# Editing a nanobody against a Cytophagaceae tetratricopeptide repeat protein

The target is a tetratricopeptide repeat protein from Cytophagaceae.

Target sequence: MNRREIILSEIKENPQNPFNYYLLAVEERSSGSITSSIEILYELKLNFPDYHPTYYTLAELLYQSDRNTEATSVAEEGIIKAKDLQLLKVSRELEQLILLND

Starting nanobody, numbered sequentially along the chain: QVQLVESGGGLVQAGDSLRLACAASGITSNILSMGWFRQAPGKEREYIARIQVIFGTPYYADSVKGRYTISRDNAKNTAYLQMNSLKPEDTANYYCAASPRLSPLEDASDYEYWGQGTQVTVSS

The predicted pose of the binder on its target:
Amino acid sequence: MNRREIILSEIKENPQNPFNYYLLAVEERSSGSITSSIEILYELKLNFPDYHPTYYTLAELLYQSDRNTEATSVAEEGIIKAKDLQLLKVSRELEQLILLND
Amino acid sequence: QVQLVESGGGLVQAGDSLRLACAASGITSNILSMGWFRQAPGKEREYIARIQVIFGTPYYADSVKGRYTISRDNAKNTAYLQMNSLKPEDTANYYCAASPRLSPLEDASDYEYWGQGTQVTVSS
Repeated sequence: MNRREIILSEIKENPQNPFNYYLLAVEERSSGSITSSIEILYELKLNFPDYHPTYYTLAELLYQSDRNTEATSVAEEGIIKAKDLQLLKVSRELEQLILLND
Repeated sequence: QVQLVESGGGLVQAGDSLRLACAASGITSNILSMGWFRQAPGKEREYIARIQVIFGTPYYADSVKGRYTISRDNAKNTAYLQMNSLKPEDTANYYCAASPRLSPLEDASDYEYWGQGTQVTVSS
């Protein structure tokens, strides 16, 4: 069973755990399926909005795909979420991501 | 190999409801989307609806929005299309389709697996 199939099995067994959906998005990205990775991350953001790792990875992929306005909007949403969760380092990393792509 | 078998078609009158089922069997672990298309005589296949296997998110064509509902039973690997307020223009052969892709999936070419179709005929 390949890595993608293992992750899909974990999603089936634990559908409430956002980490497994995040792992699937990372796996799709590393295998070259960039559009699929972005789609999964958008669904992850919608269904688990407090799962902060989504925002950086999604924004980064959107910048790399020349979807800059979208990327900045996602990163700004992530900054608000990170501050609400008192994750100041995450908030600063997202701010730096926006500046690097300005 | 994935096999798709549709059921639930038939002859009904305008205003009636029908529920179509699509049972998937074989190696289904790679399927990320299941959907429905229809084809009236002399026309190309028309996208109707799809459902994401992972998140369960449904999507609908504008032509059927508000009248049709797609759902899925993950334990049975079966997608359902509930069709309400049927009109004579809904008369078509309805095809189940499945794809390893998540989105966008409004184009028939995005679907790798197809059923044989089930006929729905709506008389006035």

All structures and effects described here come from computation, not from experiment.

## 1. S29A/F55Y/Y59W

In the starting nanobody, S29 in CDR1 grazes target E5 and L8. In CDR2, F55 rests against target Y21, E43, L44 and N47, while Y59 hydrogen-bonds to target E43.

With all three replaced, computed binding goes down. The variant has no reliable placement on the target, and the loss cannot be assigned to any one edit. The starting design remains the parent sequence.

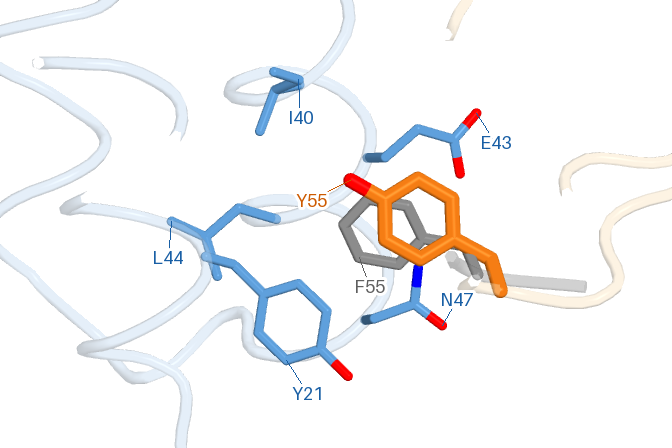
F55Y laid onto the parent's pose near target Y21, I40, E43, L44 and N47, with the old side chain gray, the new one orange and target residues blue. The close-ups each come from a single predicted structure, whose polar contacts are dashed; only those that persist from model to model count as bonds in the text.

## 2. F55P

Proline replaces the aromatic ring that lies across target Y21, E43, L44 and N47. The edit is predicted to be damaging and is dropped. No dependable complex emerges, possibly because proline covers much less surface and also constrains the CDR2 backbone.

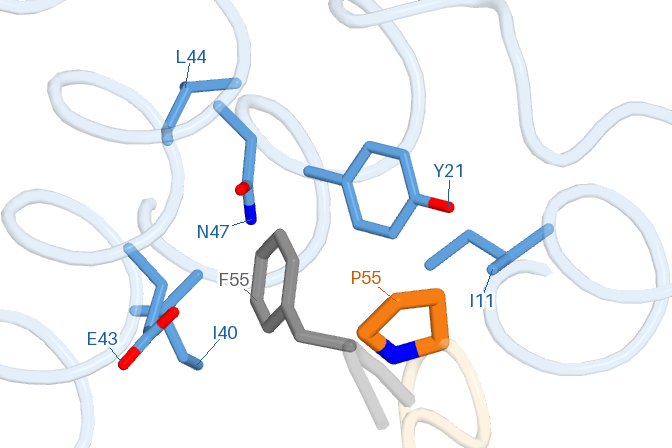
F55P among target I11, Y21, I40, E43, L44 and N47.

## 3. P104R

P104 in CDR3, which has no lasting contact with the target, becomes arginine. Predicted affinity falls, so proline stays. The variant cannot be placed with confidence, and the contacts do not explain why. A long, charged side chain may fit poorly here, or the loop may change shape.

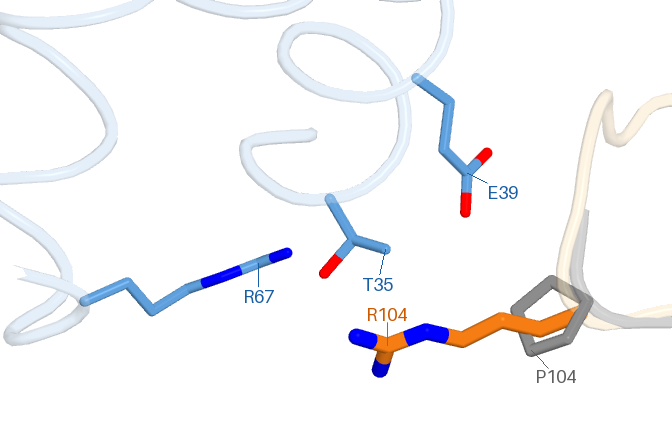
P104R with target T35, E39 and R67.

## 4. Y59W

Tryptophan alone now replaces the tyrosine that hydrogen-bonds to target E43. The edit is predicted to be tolerated, with no gain, and the parent sequence is unchanged.

W59 makes no steady contact. Binder N30 loses its bond to target R4, but binder S29 gains bonds to target R4 and E5, and binder L102 reaches target E43. These changes may offset each other. The result suggests that the first variant suffered from its other edits or from their combination with this one.

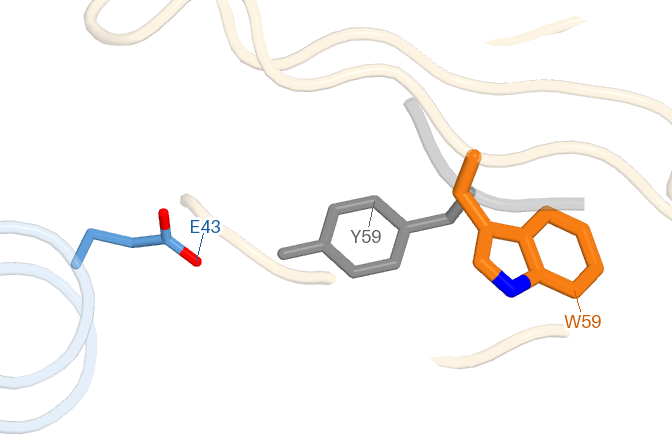
Y59W beside target E43.

## 5. F55L

Leucine keeps position 55 hydrophobic but removes the ring that meets target Y21, E43, L44 and N47. This variant underperforms in silico and is set aside. Its binding geometry is uncertain. Since neither leucine nor proline can stand in for phenylalanine, the site probably favors a broad, flat ring over hydrophobicity alone.

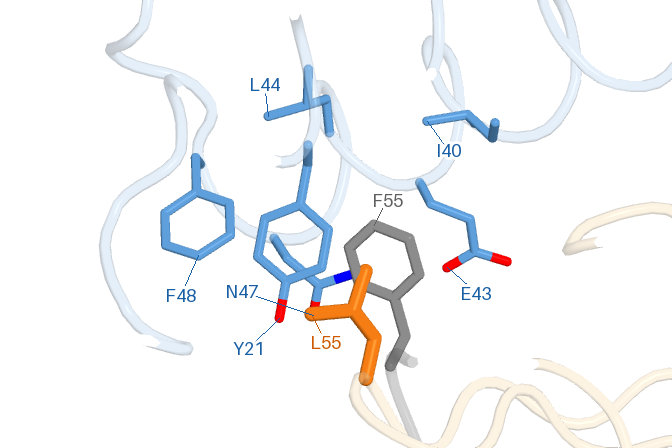
F55L among target Y21, I40, E43, L44, N47 and F48.

## 6. S103D

S103 in CDR3, lightly touching target E39, becomes aspartate. The edit is expected to reduce affinity and is not kept. No convincing bound arrangement is found, but repulsion is a plausible cause, since the edit would put a carboxylate next to a glutamate.

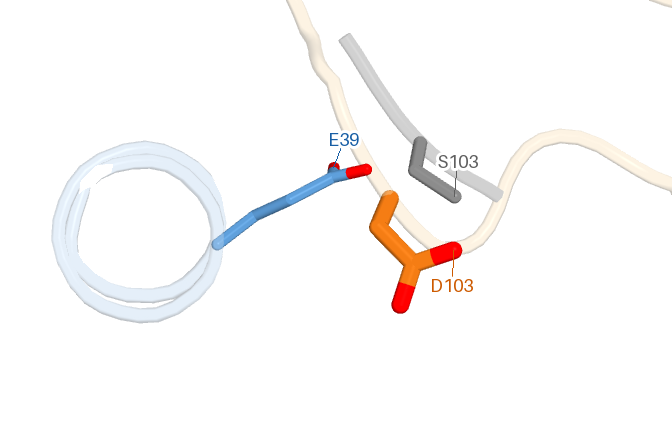
S103D beside target E39.

## 7. L102I

L102 in CDR3 sits against target E39 and I40, and isoleucine moves its branch point closer to the backbone. Computed binding holds level, and the parent sequence keeps leucine.

I102 covers the same residues, which suggests that either aliphatic shape fits. Elsewhere, binder T57 settles against target E43 and the binder P100 backbone bonds to target R4, while binder F55 loses touch with target L44.

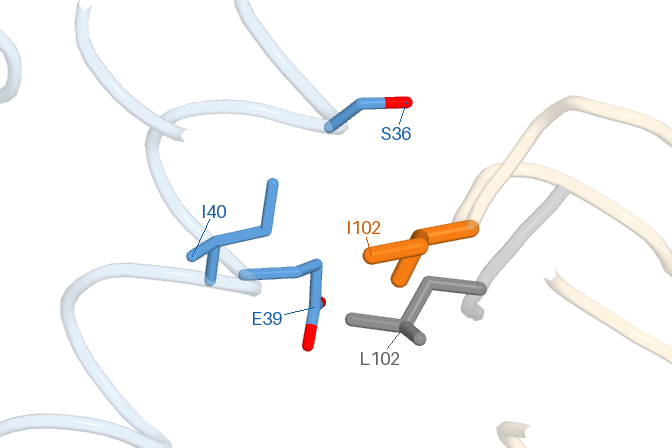
L102I with target S36, E39 and I40.

## 8. I54L

I54 in CDR2, which contacts target I11 and Y21, becomes its isomer leucine. Predicted affinity rises, and this variant becomes the parent sequence.

L54 now leans on target L24, and the hydrogen bond to target R4 passes from binder N30 to the backbone of binder S29. Size and hydrophobicity hardly change, so shape is the likely reason: branching farther from the backbone may suit the helical surface around target L24.

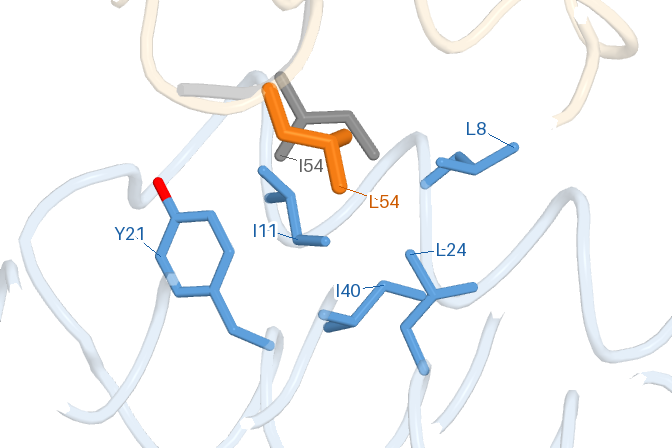
I54L among target L8, I11, Y21, L24 and I40.

## 9. S103G

In the new parent sequence, S103 lies against target E39 and hydrogen-bonds to it through the backbone. Glycine removes its side chain. The edit is predicted to be advantageous and is carried forward.

The nanobody shifts on the target, and the G103 backbone bonds to both target T35 and E39. Binder R50 forms a salt bridge with target E39, and binder L102 adds packing and a backbone bond to target S36, although binder S29 releases target R4. Glycine's small size and flexibility probably let CDR3 approach this helix more closely, which would also fit the poor showing of the larger, acidic aspartate.

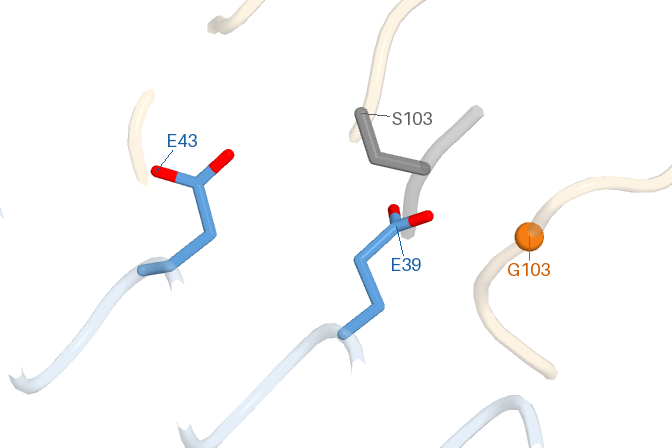
S103G with target E39 and E43.

## 10. N30D/Y59Q/P100L

These edits span all three CDRs. In the current parent sequence, N30 and the P100 backbone each hydrogen-bond to target R4, while Y59 rests on target E39 and bonds to target E43. Computed binding goes down sharply, and the variant is discarded.

D30 puts a negative charge near target E5, Q59 has no stable contact, and L100 retains the backbone bond to target R4. Binder L54 also leaves target L24, and binder G103 loses its bonds to target T35 and E39. Charge repulsion and the missing aromatic ring are both plausible causes, but neither is tested alone.

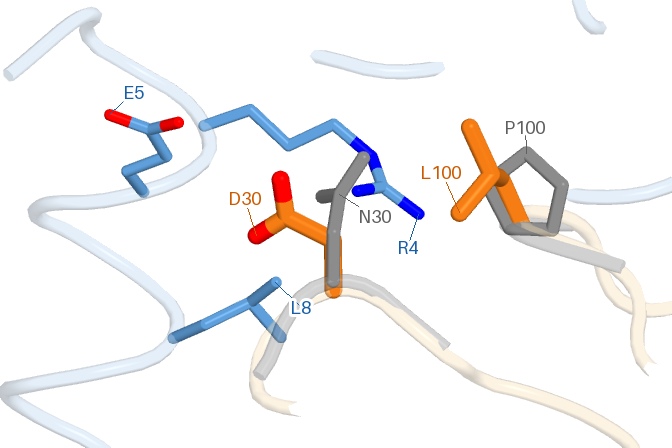
N30D and P100L with target R4, E5 and L8.

## 11. S29Q

S29, which only brushes target L8, becomes the longer glutamine. Predicted affinity is essentially unchanged, and the parent sequence stays as it is. Q29 makes the same glancing contact, suggesting that this side chain lies at the rim of the interface and contributes little.

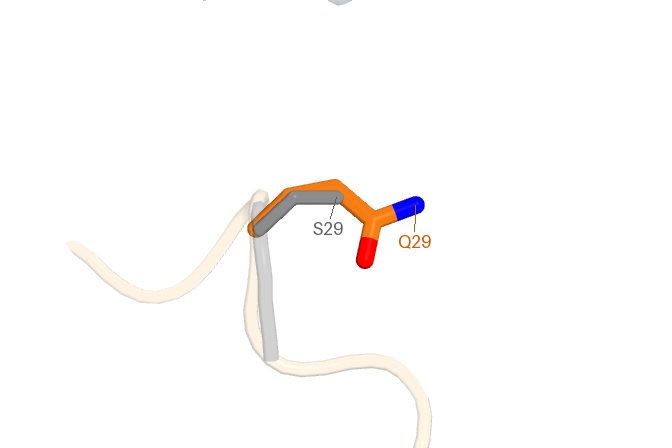
S29Q, with no target residue near enough to be drawn.

## 12. R101H

R101 in CDR3 skims target R4, E28, S33 and S36, and histidine replaces it with a compact ring. The variant outperforms the parent sequence in silico and takes its place.

H101 hydrogen-bonds to target E28. Binder L54 gains contact with target I40, while binder L102 no longer presses on target S36. A defined bond from a shorter side chain is probably worth more than the loose contacts of a flexible arginine. Less positive charge near target R4 may also help.

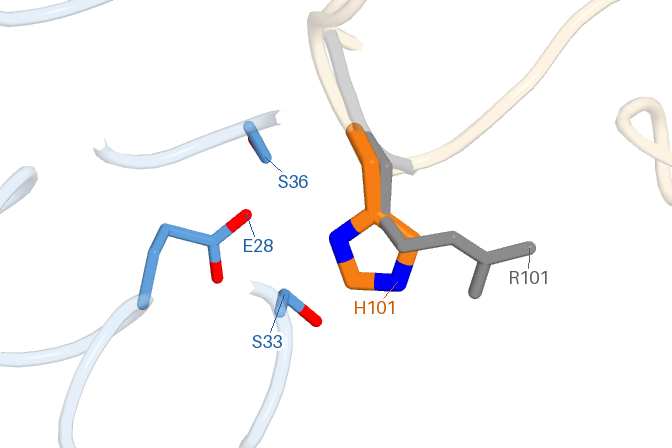
R101H with target E28, S33 and S36.

## 13. S29Q/Q52N/L102M

S29 grazes target L8, and Q52 in CDR2 both lies against and hydrogen-bonds to target E43. L102 covers target E39 and I40, with its backbone bonded to target S36. Together, the three edits are expected to enhance affinity, and all enter the parent sequence.

Q29 remains peripheral, and the shorter N52 keeps the bond to target E43. M102 preserves leucine's contacts and adds packing against target S36. Binder L32 now meets target L24, while binder N30 loses a bond to target R4. Flexible methionine may follow the helix better, and asparagine may fit more compactly. S29Q alone was neutral earlier, which points toward these other edits without separating them.

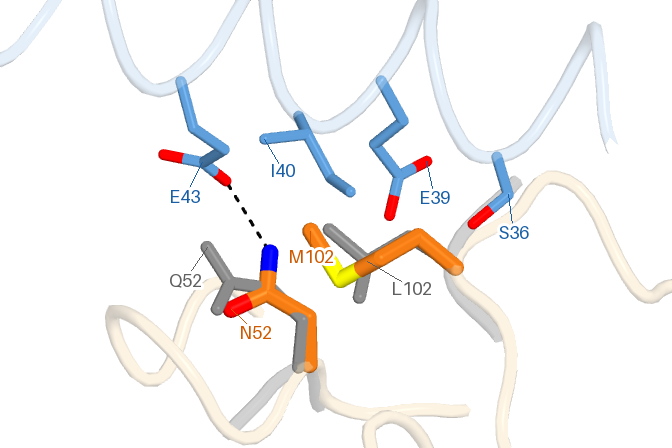
L102M and Q52N with target S36, E39, I40 and E43.

## 14. P100A

P100 in CDR3, whose backbone bonds to target R4, becomes alanine. Computed binding hardly moves, and proline is retained. A100 makes the same bond, although binder M102 loses its packing against target S36. The bond has now survived both alanine and leucine, as befits a contact made by the main chain.

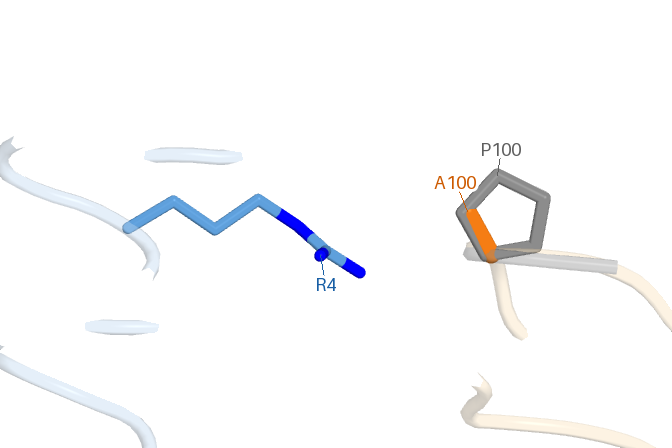
P100A beside target R4.

## 15. T57S

T57 in CDR2 hydrogen-bonds to target E43, and serine keeps its hydroxyl while dropping its methyl group. The edit is predicted to be tolerated but brings no advantage, so it is not adopted. S57 still bonds to target E43, while binder L32 slips off target L24. The hydroxyl appears to be the useful part of this side chain.

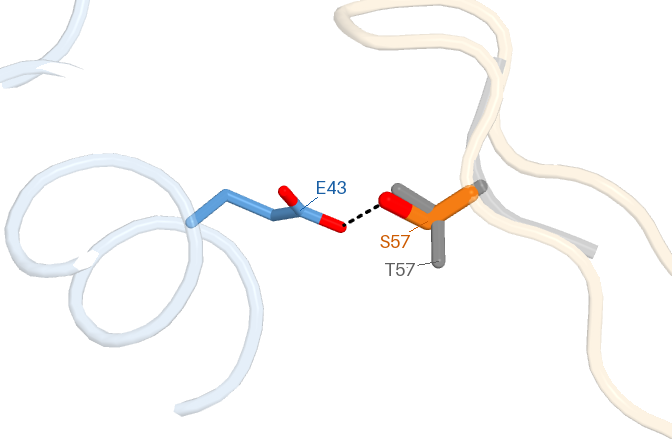
T57S beside target E43.

## 16. M102R

M102 lies along target S36, E39 and I40, with a backbone bond to S36. Arginine introduces a positive charge here. Predicted affinity falls steeply, and methionine stays.

The variant has no trustworthy bound structure. Although target glutamates are nearby, this position probably needs nonpolar packing against target I40. Leucine, isoleucine and methionine all supply that, whereas burying a charged guanidinium group would be costly.

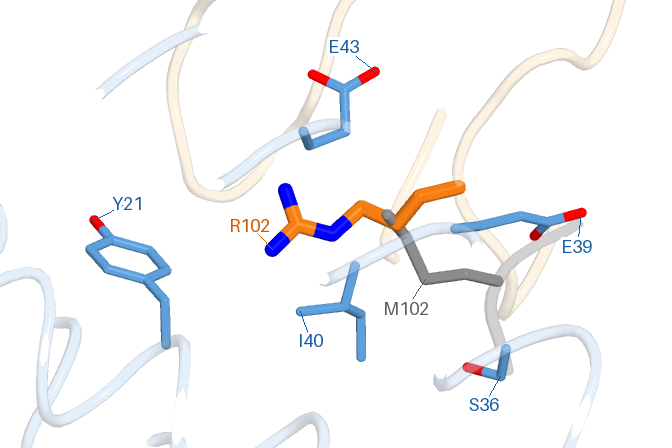
M102R among target Y21, S36, E39, I40 and E43.

## 17. P104S

P104, which by now rests on target T35, becomes serine. The variant performs about as well as the parent sequence in silico and is not carried forward.

S104 only skims target T35. Binder N52 gains a bond to target E39, while binder L54 loses its packing on target L24, and binder Y59 and G103 lose their bonds to target E43 and T35, respectively. The contacts do not explain why these losses cost so little. Proline itself seems dispensable, so arginine's size or charge may have been the earlier problem, albeit in a different parent sequence.

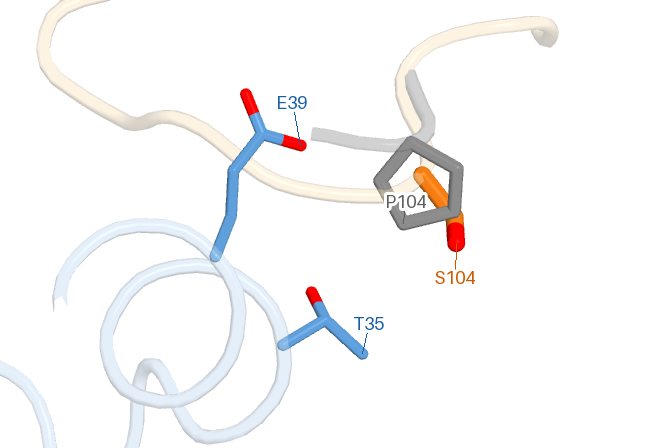
P104S with target T35 and E39.

## What the target wants from a binder

The best design is variant 13, which carries S29Q/Q52N/I54L/R101H/L102M/S103G. It far outperforms the starting nanobody in silico, and its interface is predicted with confidence.

Final sequence: QVQLVESGGGLVQAGDSLRLACAASGITQNILSMGWFRQAPGKEREYIARINVLFGTPYYADSVKGRYTISRDNAKNTAYLQMNSLKPEDTANYYCAASPHMGPLEDASDYEYWGQGTQVTVSS

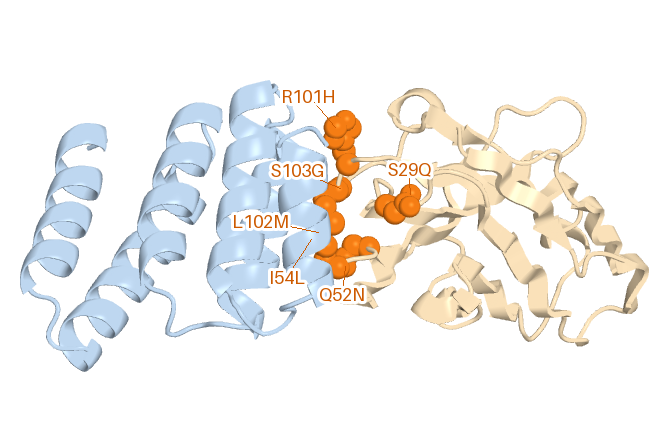
The final complex, with the target pale blue, the binder pale orange and side chains that differ from the start shown as orange spheres.

The predictions favor well-shaped hydrophobic side chains against the target's helices. Binder F55 spreads its ring over target Y21, E43, N47 and F48. Binder L54 meets target Y21 and L24, with binder L32 also touching the latter. Binder position 102 suits a nonpolar chain such as methionine or leucine along target S36, E39 and I40.

They also favor polar partners for the target's glutamates: binder N52, T57 and Y59 for target E43, binder R50 for target E39, and binder H101 for target E28. Glycine is preferred at binder position 103, where the backbone bonds to target T35 and E39. The backbones of binder N30 and P100 hold target R4, and binder positions 29, 57, 100 and 104 accept modest changes.

The predictions argue against trading binder F55 for leucine or proline, placing arginine at 102 or 104, or placing aspartate at 103 and, less certainly, at 30. On this acidic surface they favor close fit and well-placed hydrogen bonds over simply adding positive charge.